The binder covers a patch on the N-terminal helix of a bacterial aspartate dehydrogenase, where phenylalanine, valine and isoleucine side chains lie among lysines. The sequence shown may be just one domain of the enzyme.

Target: MKFVEKISQKFSKHEKQYDSNCEEPVIRCSICTGEQVAGFLNLSTGKFEEVMLIRTSQDLENFQSEYGITGTIKKIY

Starting minibinder, 69 residues in three helices: SPPTRKDVADAIDEFLDVVSSASTRMMVYKRLMDIFGKWEKGEGISEEEAYRRGYNILMTHIAIARALN

Predicted starting complex, target first:
């Protein structure tokens, strides 16, 4: 394997990804404390995969930048 | 002694572990691909110089990230 291919694999492996055709990024509001959890809703199964707790605007920015999410993320409960 | 392939590979793992900024990761990725792409194409950079430049870029950003935390 050429070293440039290894570099690309390492950066792709650490870049978290989602398939926008099959998954939707959402924020789920927790019923107990109003806590917000960012994650992905699987559009085929309806399952929600929790990714990170959102406590500050910086948490939301980190979630968006890590997955390359642009635009508004809808809230669910 | 000059950095080895393993030294650079390990530095990439550490960089990705301590730097979460997507814009910083993209910038460093592009710089590394430019350096090692030129070496692989025979465009005037030696193997030793490619690893040295790549290693220095990675360790600089690791140091900045650790200093900000």
């Amino acid at each position: 394997m050429k070293f440039v291919e290894k570099i690309s694999q390492k950066f792709s492996k650490h870049e978290k990804q989602y398939d926008s055709n099959c998954e939707e990024p959402v924020i789920r509001c927790s019923i107990c404390t109003g806590e917000q959890v960012a994650g992905f809703l699987n559009l085929s199964t309806g399952k929600f995969e929790e990714v990170m707790l959102i406590r500050t605007s910086q948490d939301l920015e980190n979630f968006q930048s890590e997955y390359g999410i642009t635009g508004t993320i809808k809230k669910i409960y | 002694s000059p950095p080895t392939r393993k030294d650079v590979a390990d530095a990439i793992d550490e960089f990705l572990d301590v730097v979460s900024s997507a814009s910083t990761r993209m910038m460093v990725y592009k710089r590394l691909m430019d350096i090692f792409g030129k070496w692989e194409k025979g465009e005037g950079i030696s193997e030793e110089e490619a690893y040295r430049r790549g290693y220095n870029i990675l360790m600089t950003h690791i140091a900045i990230a650790r200093a900000l935390n």

At the start, binder V8, F36 and Y51 surround target F3, while binder I12, F15, L16, Y29, L32 and M33 cover the stretch around target I7 and F11. Binder D13 forms a salt bridge with target K10.

All structures here are computer models, and every effect on binding is predicted from them rather than measured. Each mutant is built on the running best and compared with it, and its substitutions carry forward only if it does better.

## Mutant 1

How do T24I and L68Q alter the interaction between binder and target?

Result: The predicted interaction is essentially unaltered. Binder positions 24, in helix 2, and 68, in helix 3, make no lasting contact with the target before or after, which probably explains why their polarity matters little here.

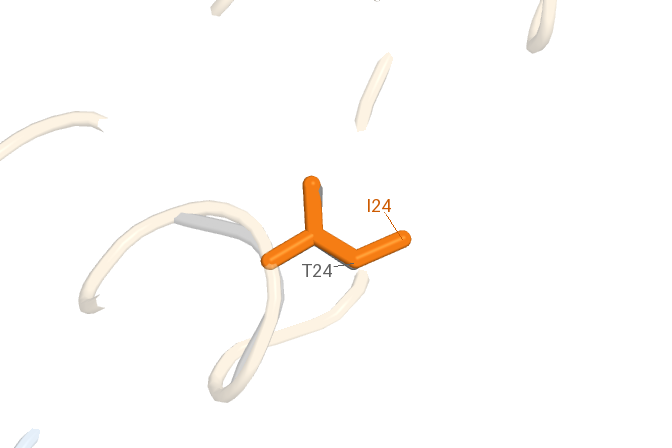
T24I, with the old binder laid onto the new pose, the old side chain gray and the new one orange; target residues, blue in close-ups, are too distant to draw. Only one of the repeated predictions is pictured each time, with dashes for its possible hydrogen bonds; the discussion ignores those that don't recur across predictions.

## Mutant 2

What do D13L and F36Y do to binding?

Result: They are predicted to weaken it. Leucine cannot keep helix 1's salt bridge to target K10, and tyrosine adds a hydroxyl to the helix 2 ring that rested on target F3 and I7. Either could be costly, but the mutant cannot be placed reliably, so its contacts are unknown.

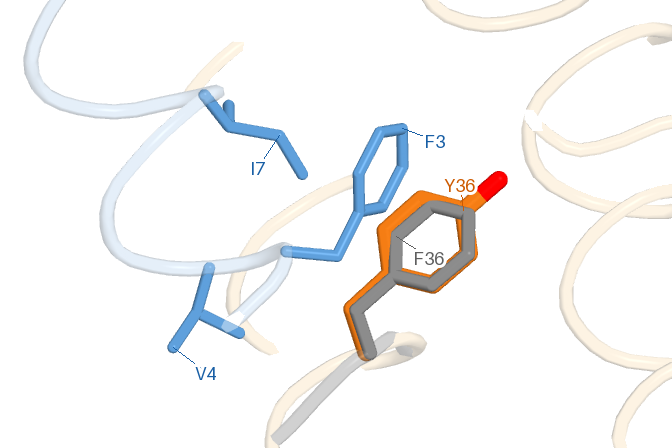
F36Y laid onto the earlier pose, beside target F3, V4 and I7.

## Mutant 3

Is this binder improved by M33F and F36M?

Result: It appears not; predicted binding worsens, and no dependable pose emerges. In helix 2, binder M33 lay against target V4 and I7, and binder F36 against target F3 and I7. The swap keeps both sites hydrophobic, which suggests that this patch is also sensitive to shape.

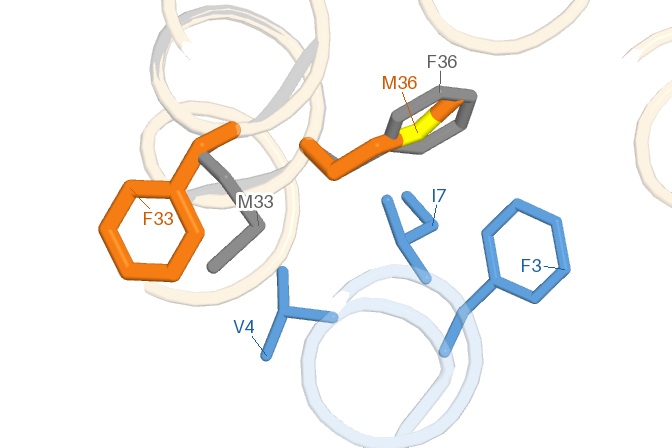
M33F and F36M laid onto the earlier pose, beside target F3, V4 and I7.

## Mutant 4

Should the mutant with F36L and Y51W bind worse than the running best?

Result: Yes, it is expected to bind worse, and its placement is uncertain. Both original rings touched target F3, from helices 2 and 3. A smaller leucine and a bulkier tryptophan may fit around it poorly, though their effects cannot be separated.

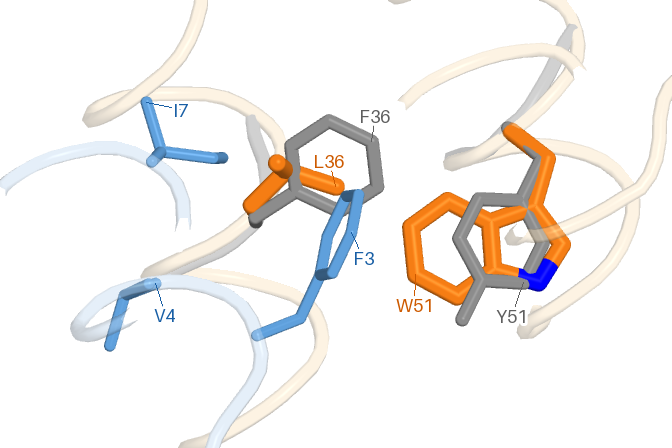
F36L and Y51W laid onto the earlier pose, beside target F3, V4 and I7.

## Mutant 5

How do V8M and E40D alter the interaction?

Result: The predicted interaction is diminished, with no trustworthy pose. Binder V8, in helix 1, touched target F3, and binder E40, in helix 2, hydrogen-bonded to the backbone of target F3 and V4. Aspartate may be too short to reach that backbone, or methionine may crowd the ring.

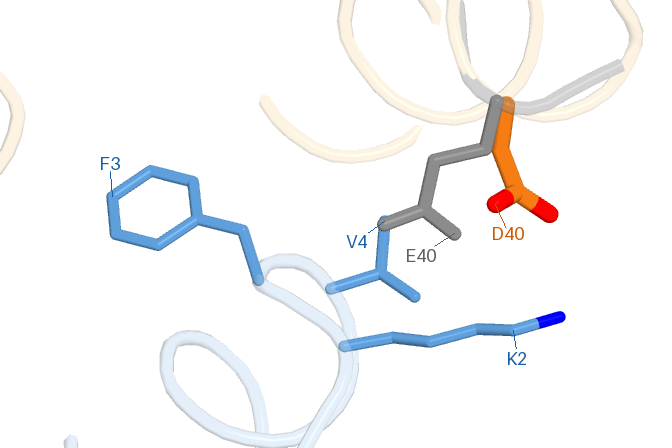
E40D laid onto the earlier pose, beside target K2, F3 and V4.

## Mutant 6

What do L16F and E40G do to binding?

Result: They weaken modelled binding and leave the pose unresolved. Binder L16, in helix 1, nestled among target K10, F11 and H14, where a rigid ring may not fit. Glycine removes the side chain that bonded to the target backbone and may also loosen helix 2.

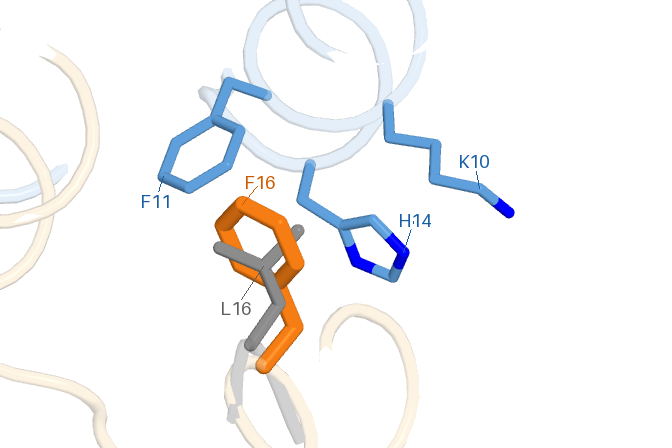
L16F laid onto the earlier pose, beside target K10, F11 and H14.

## Mutant 7

Is this binder improved by F15V and R25W?

Result: It appears not; computed binding worsens, and the binder has no convincing placement. Valine offers less surface than the helix 1 ring that met target F11. Tryptophan replaces a helix 2 arginine that only grazed target F11 and H14. Lost packing, added bulk or lost charge could each contribute.

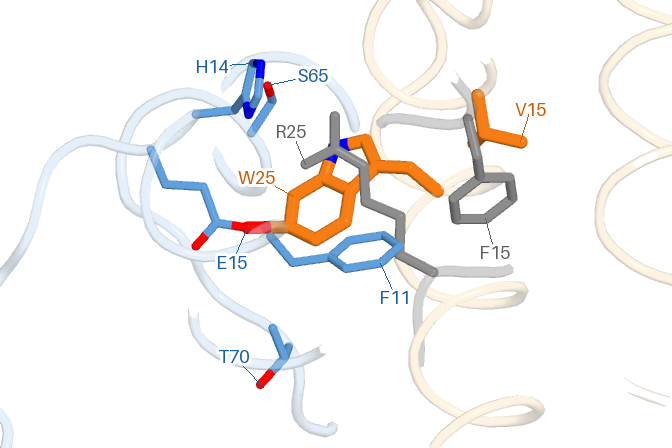
F15V and R25W, with target residues including F11, H14 and E15.

## Mutant 8

Should the L68Q mutant bind worse than the running best?

Result: No, it is predicted to bind about the same. As in mutant 1, neither leucine nor glutamine at the end of helix 3 stays in touch with the target.

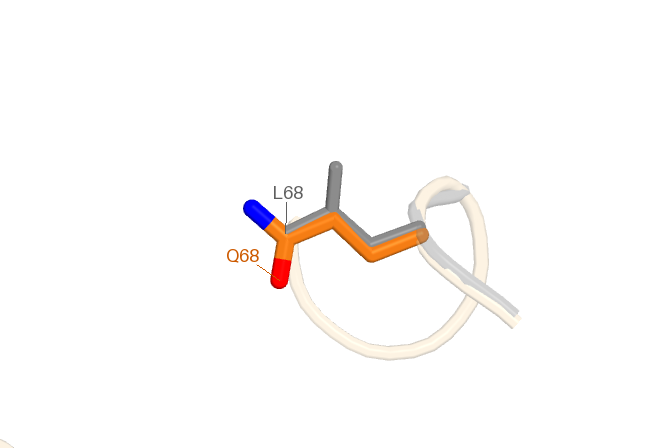
L68Q, with the old binder laid onto the new pose and no target residue near enough to draw.

## Mutant 9

How do A9E and S23M alter the interaction?

Result: Its predicted strength is about the same, although the pose shifts. In helix 1, binder E9 leans on target F3 and K10, which alanine only brushed. In helix 2, binder M23 reaches target F40, where serine had no steady partner. Binder R5 also moves away from the like charge of target K6. The contacts do not explain the lack of gain.

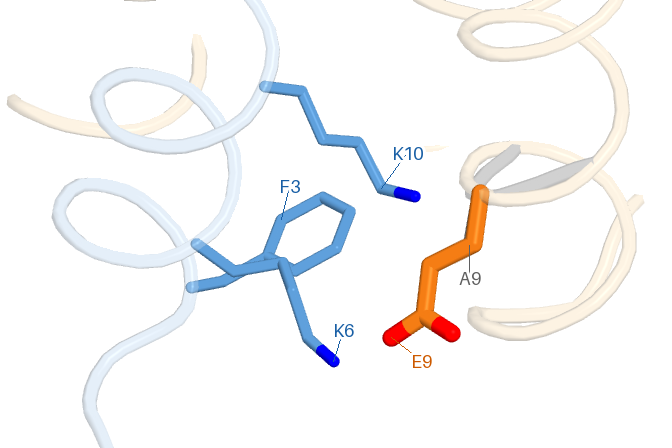
A9E beside target F3, K6 and K10, with the old binder laid onto the new pose.

## Mutant 10

What do S23M and T24I do to binding?

Result: They strengthen predicted binding, and both enter the running best. Two small polar helix 2 residues with no steady contacts become hydrophobic, and the pose shifts. Binder M23 rests on target F40 and Y67, and its backbone hydrogen-bonds to target E23. Binder I24 lies against target F40, E49 and V51. In the preceding loop, binder S20 and S21 gain hydrogen bonds to target E49 and E23, respectively.

The interface now extends onto the target's strands. Neither substitution brought a gain with its earlier partner, so the two may work together to cover target F40.

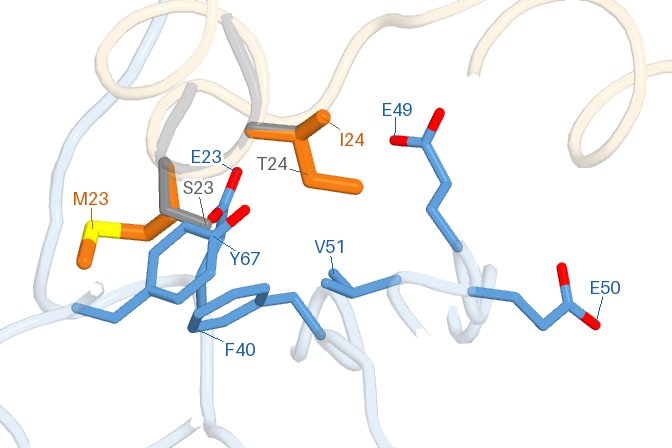
S23M and T24I among target E23, F40, E49, V51 and Y67, with the old binder laid onto the new pose.

## Mutant 11

Is this binder improved by S21Y?

Result: It appears not; predicted binding worsens. The loop serine hydrogen-bonded to target E23 and, through its backbone, to target E49. Tyrosine holds no contact, the pose shifts, and binder S20 and A22 lose their hydrogen bonds to the same glutamates. A small polar side chain seems to let this loop sit close.

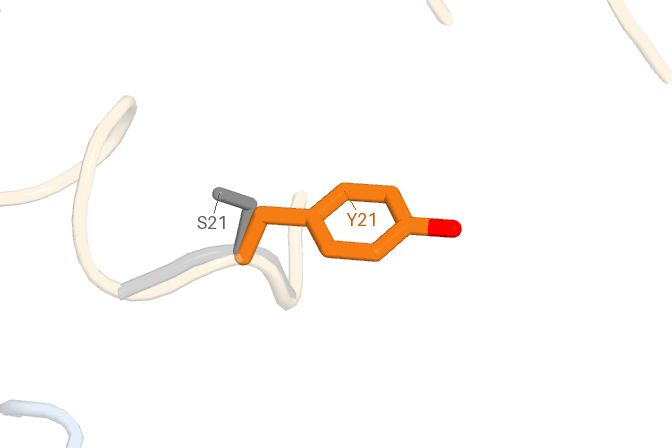
S21Y, with the old binder laid onto the new pose and no target residue near enough to draw.

## Mutant 12

Should the R25L mutant bind worse than the running best?

Result: Yes, it is expected to bind worse. Where the helix 2 arginine only skimmed target F11 and H14, leucine settles against target F11 and Y18, and the binder backbone gains hydrogen bonds to target H14 and Y18. However, binder S21 loses its backbone bond to target E49, and binder R31 its salt bridge to target E66. These losses may outweigh the local gains.

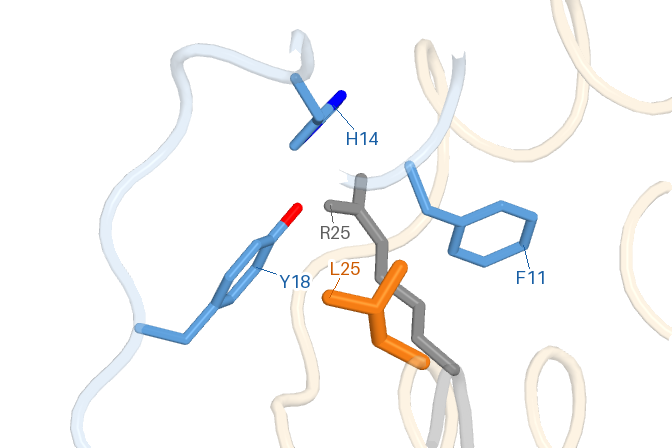
R25L beside target F11, H14 and Y18.

## Mutant 13

How does L68Q alter the interaction in the current running best?

Result: The predicted interaction is greatly enhanced, and L68Q carries forward. Leucine at the end of helix 3 now lies against target E50. Glutamine keeps that contact and adds hydrogen bonds to the backbone of target F48 and E50, which an amide can make and a hydrocarbon cannot. The same substitution was neutral in mutant 8, so its value probably depends on the pose that came with S23M and T24I.

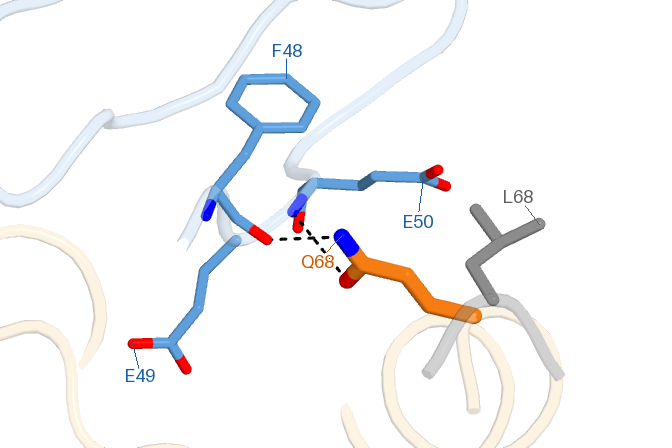
L68Q beside target F48, E49 and E50.

## Mutant 14

What do A22E and M27A do to binding?

Result: They strengthen modelled binding, and both helix 2 substitutions join the running best. Binder position 22 keeps its backbone hydrogen bond to target E23. Binder A27 still touches target Y67 but gives up methionine's contact with target E66. Less hydrophobic bulk beside that charge might help, but the contacts show no clear cause, and neither substitution is tested alone.

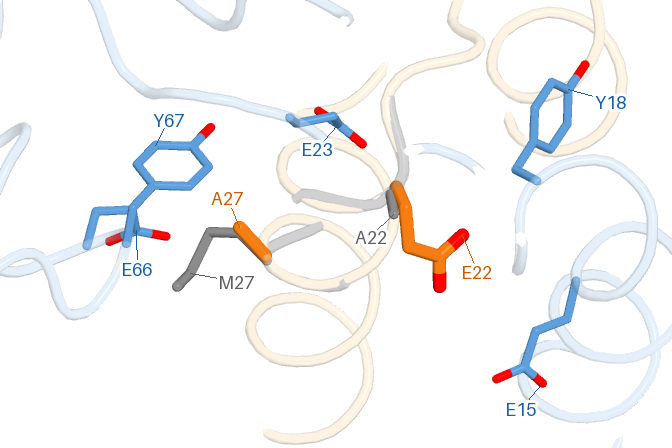
A22E and M27A with target E15, Y18, E23, E66 and Y67.

## Mutant 15

Is this binder improved by D13R and R25Y?

Result: It appears not; predicted binding becomes far worse. D13R turns helix 1's salt bridge with target K10 into a meeting of positive charges. Binder R25, by now hydrogen-bonded to the backbone of target H14, gives way to a tyrosine that bonds to the backbone of target F11 and touches target F11 and Y18.

Binder Y29 and H61 gain hydrogen bonds, but binder R5 loses its bond to target M1, and binder S20 and S21 their backbone bonds to target E49. Repulsion and a loosened loop are both plausible causes.

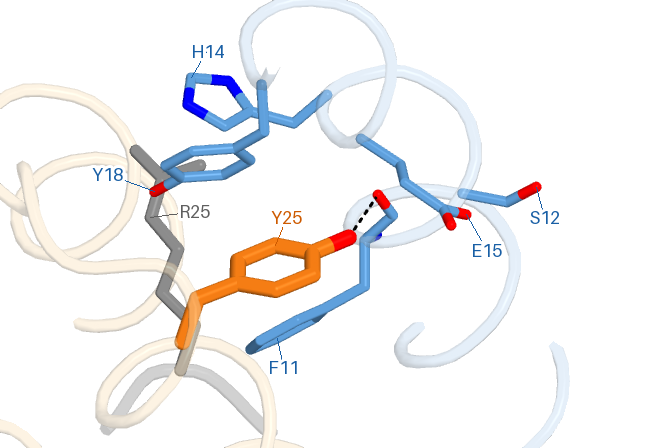
R25Y with target residues including F11, H14 and Y18.

## Mutant 16

Should the mutant with E22I and R25E bind worse than the running best?

Result: Yes, it is predicted to bind worse. In helix 2, binder I22 keeps the backbone bond to target E23 and adds packing against target Y18 and E23. Binder E25 loses arginine's bond to the backbone of target H14 and hardly reaches the target. Every mutant that replaces binder R25 fares worse, which points to that substitution, though E22I may contribute.

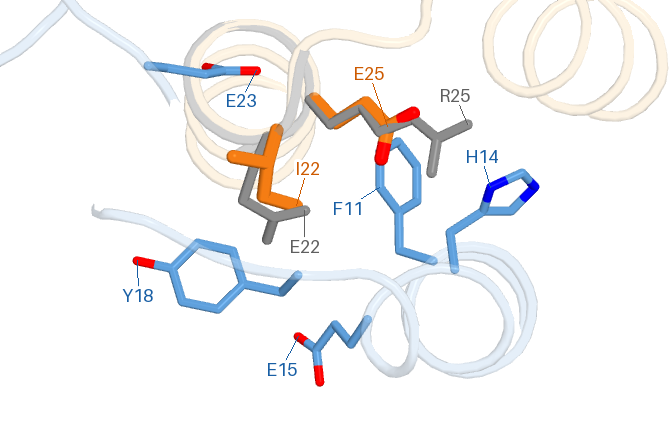
E22I and R25E with target F11, H14, E15, Y18 and E23.

## The overall best

Which design comes out ahead?

Mutant 14, carrying A22E, S23M, T24I, M27A and L68Q, is predicted to bind far better than the start, and its interface is modelled with confidence.

Final sequence: SPPTRKDVADAIDEFLDVVSSEMIRMAVYKRLMDIFGKWEKGEGISEEEAYRRGYNILMTHIAIARAQN

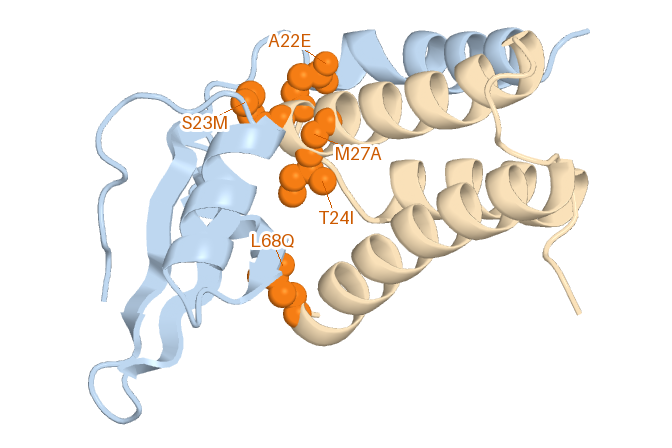
The final complex, with the target pale blue, the binder pale orange and side chains that differ from the start as orange spheres.

What does this target want from a binder?

Against target F3, I7 and F11, the predictions favor the original hydrophobic face, including binder V8, F15, L16, M33, F36 and Y51, flanked by acidic D13 and E40. These positions are only changed in double mutants, so their individual needs are uncertain.

Against the target's strands, the predictions favor hydrophobic side chains at both binder positions 23 and 24, a small hydrogen-bonding residue at 21 and, once the binder sits there, glutamine at 68 to bond to the target backbone. They also favor arginine at binder position 25, and binder E22 and A27 as a pair.

They argue against reshaping the original hydrophobic face, putting a positive charge beside target K10, placing a bulky ring at binder position 21, or gaining local packing at the expense of polar contacts elsewhere.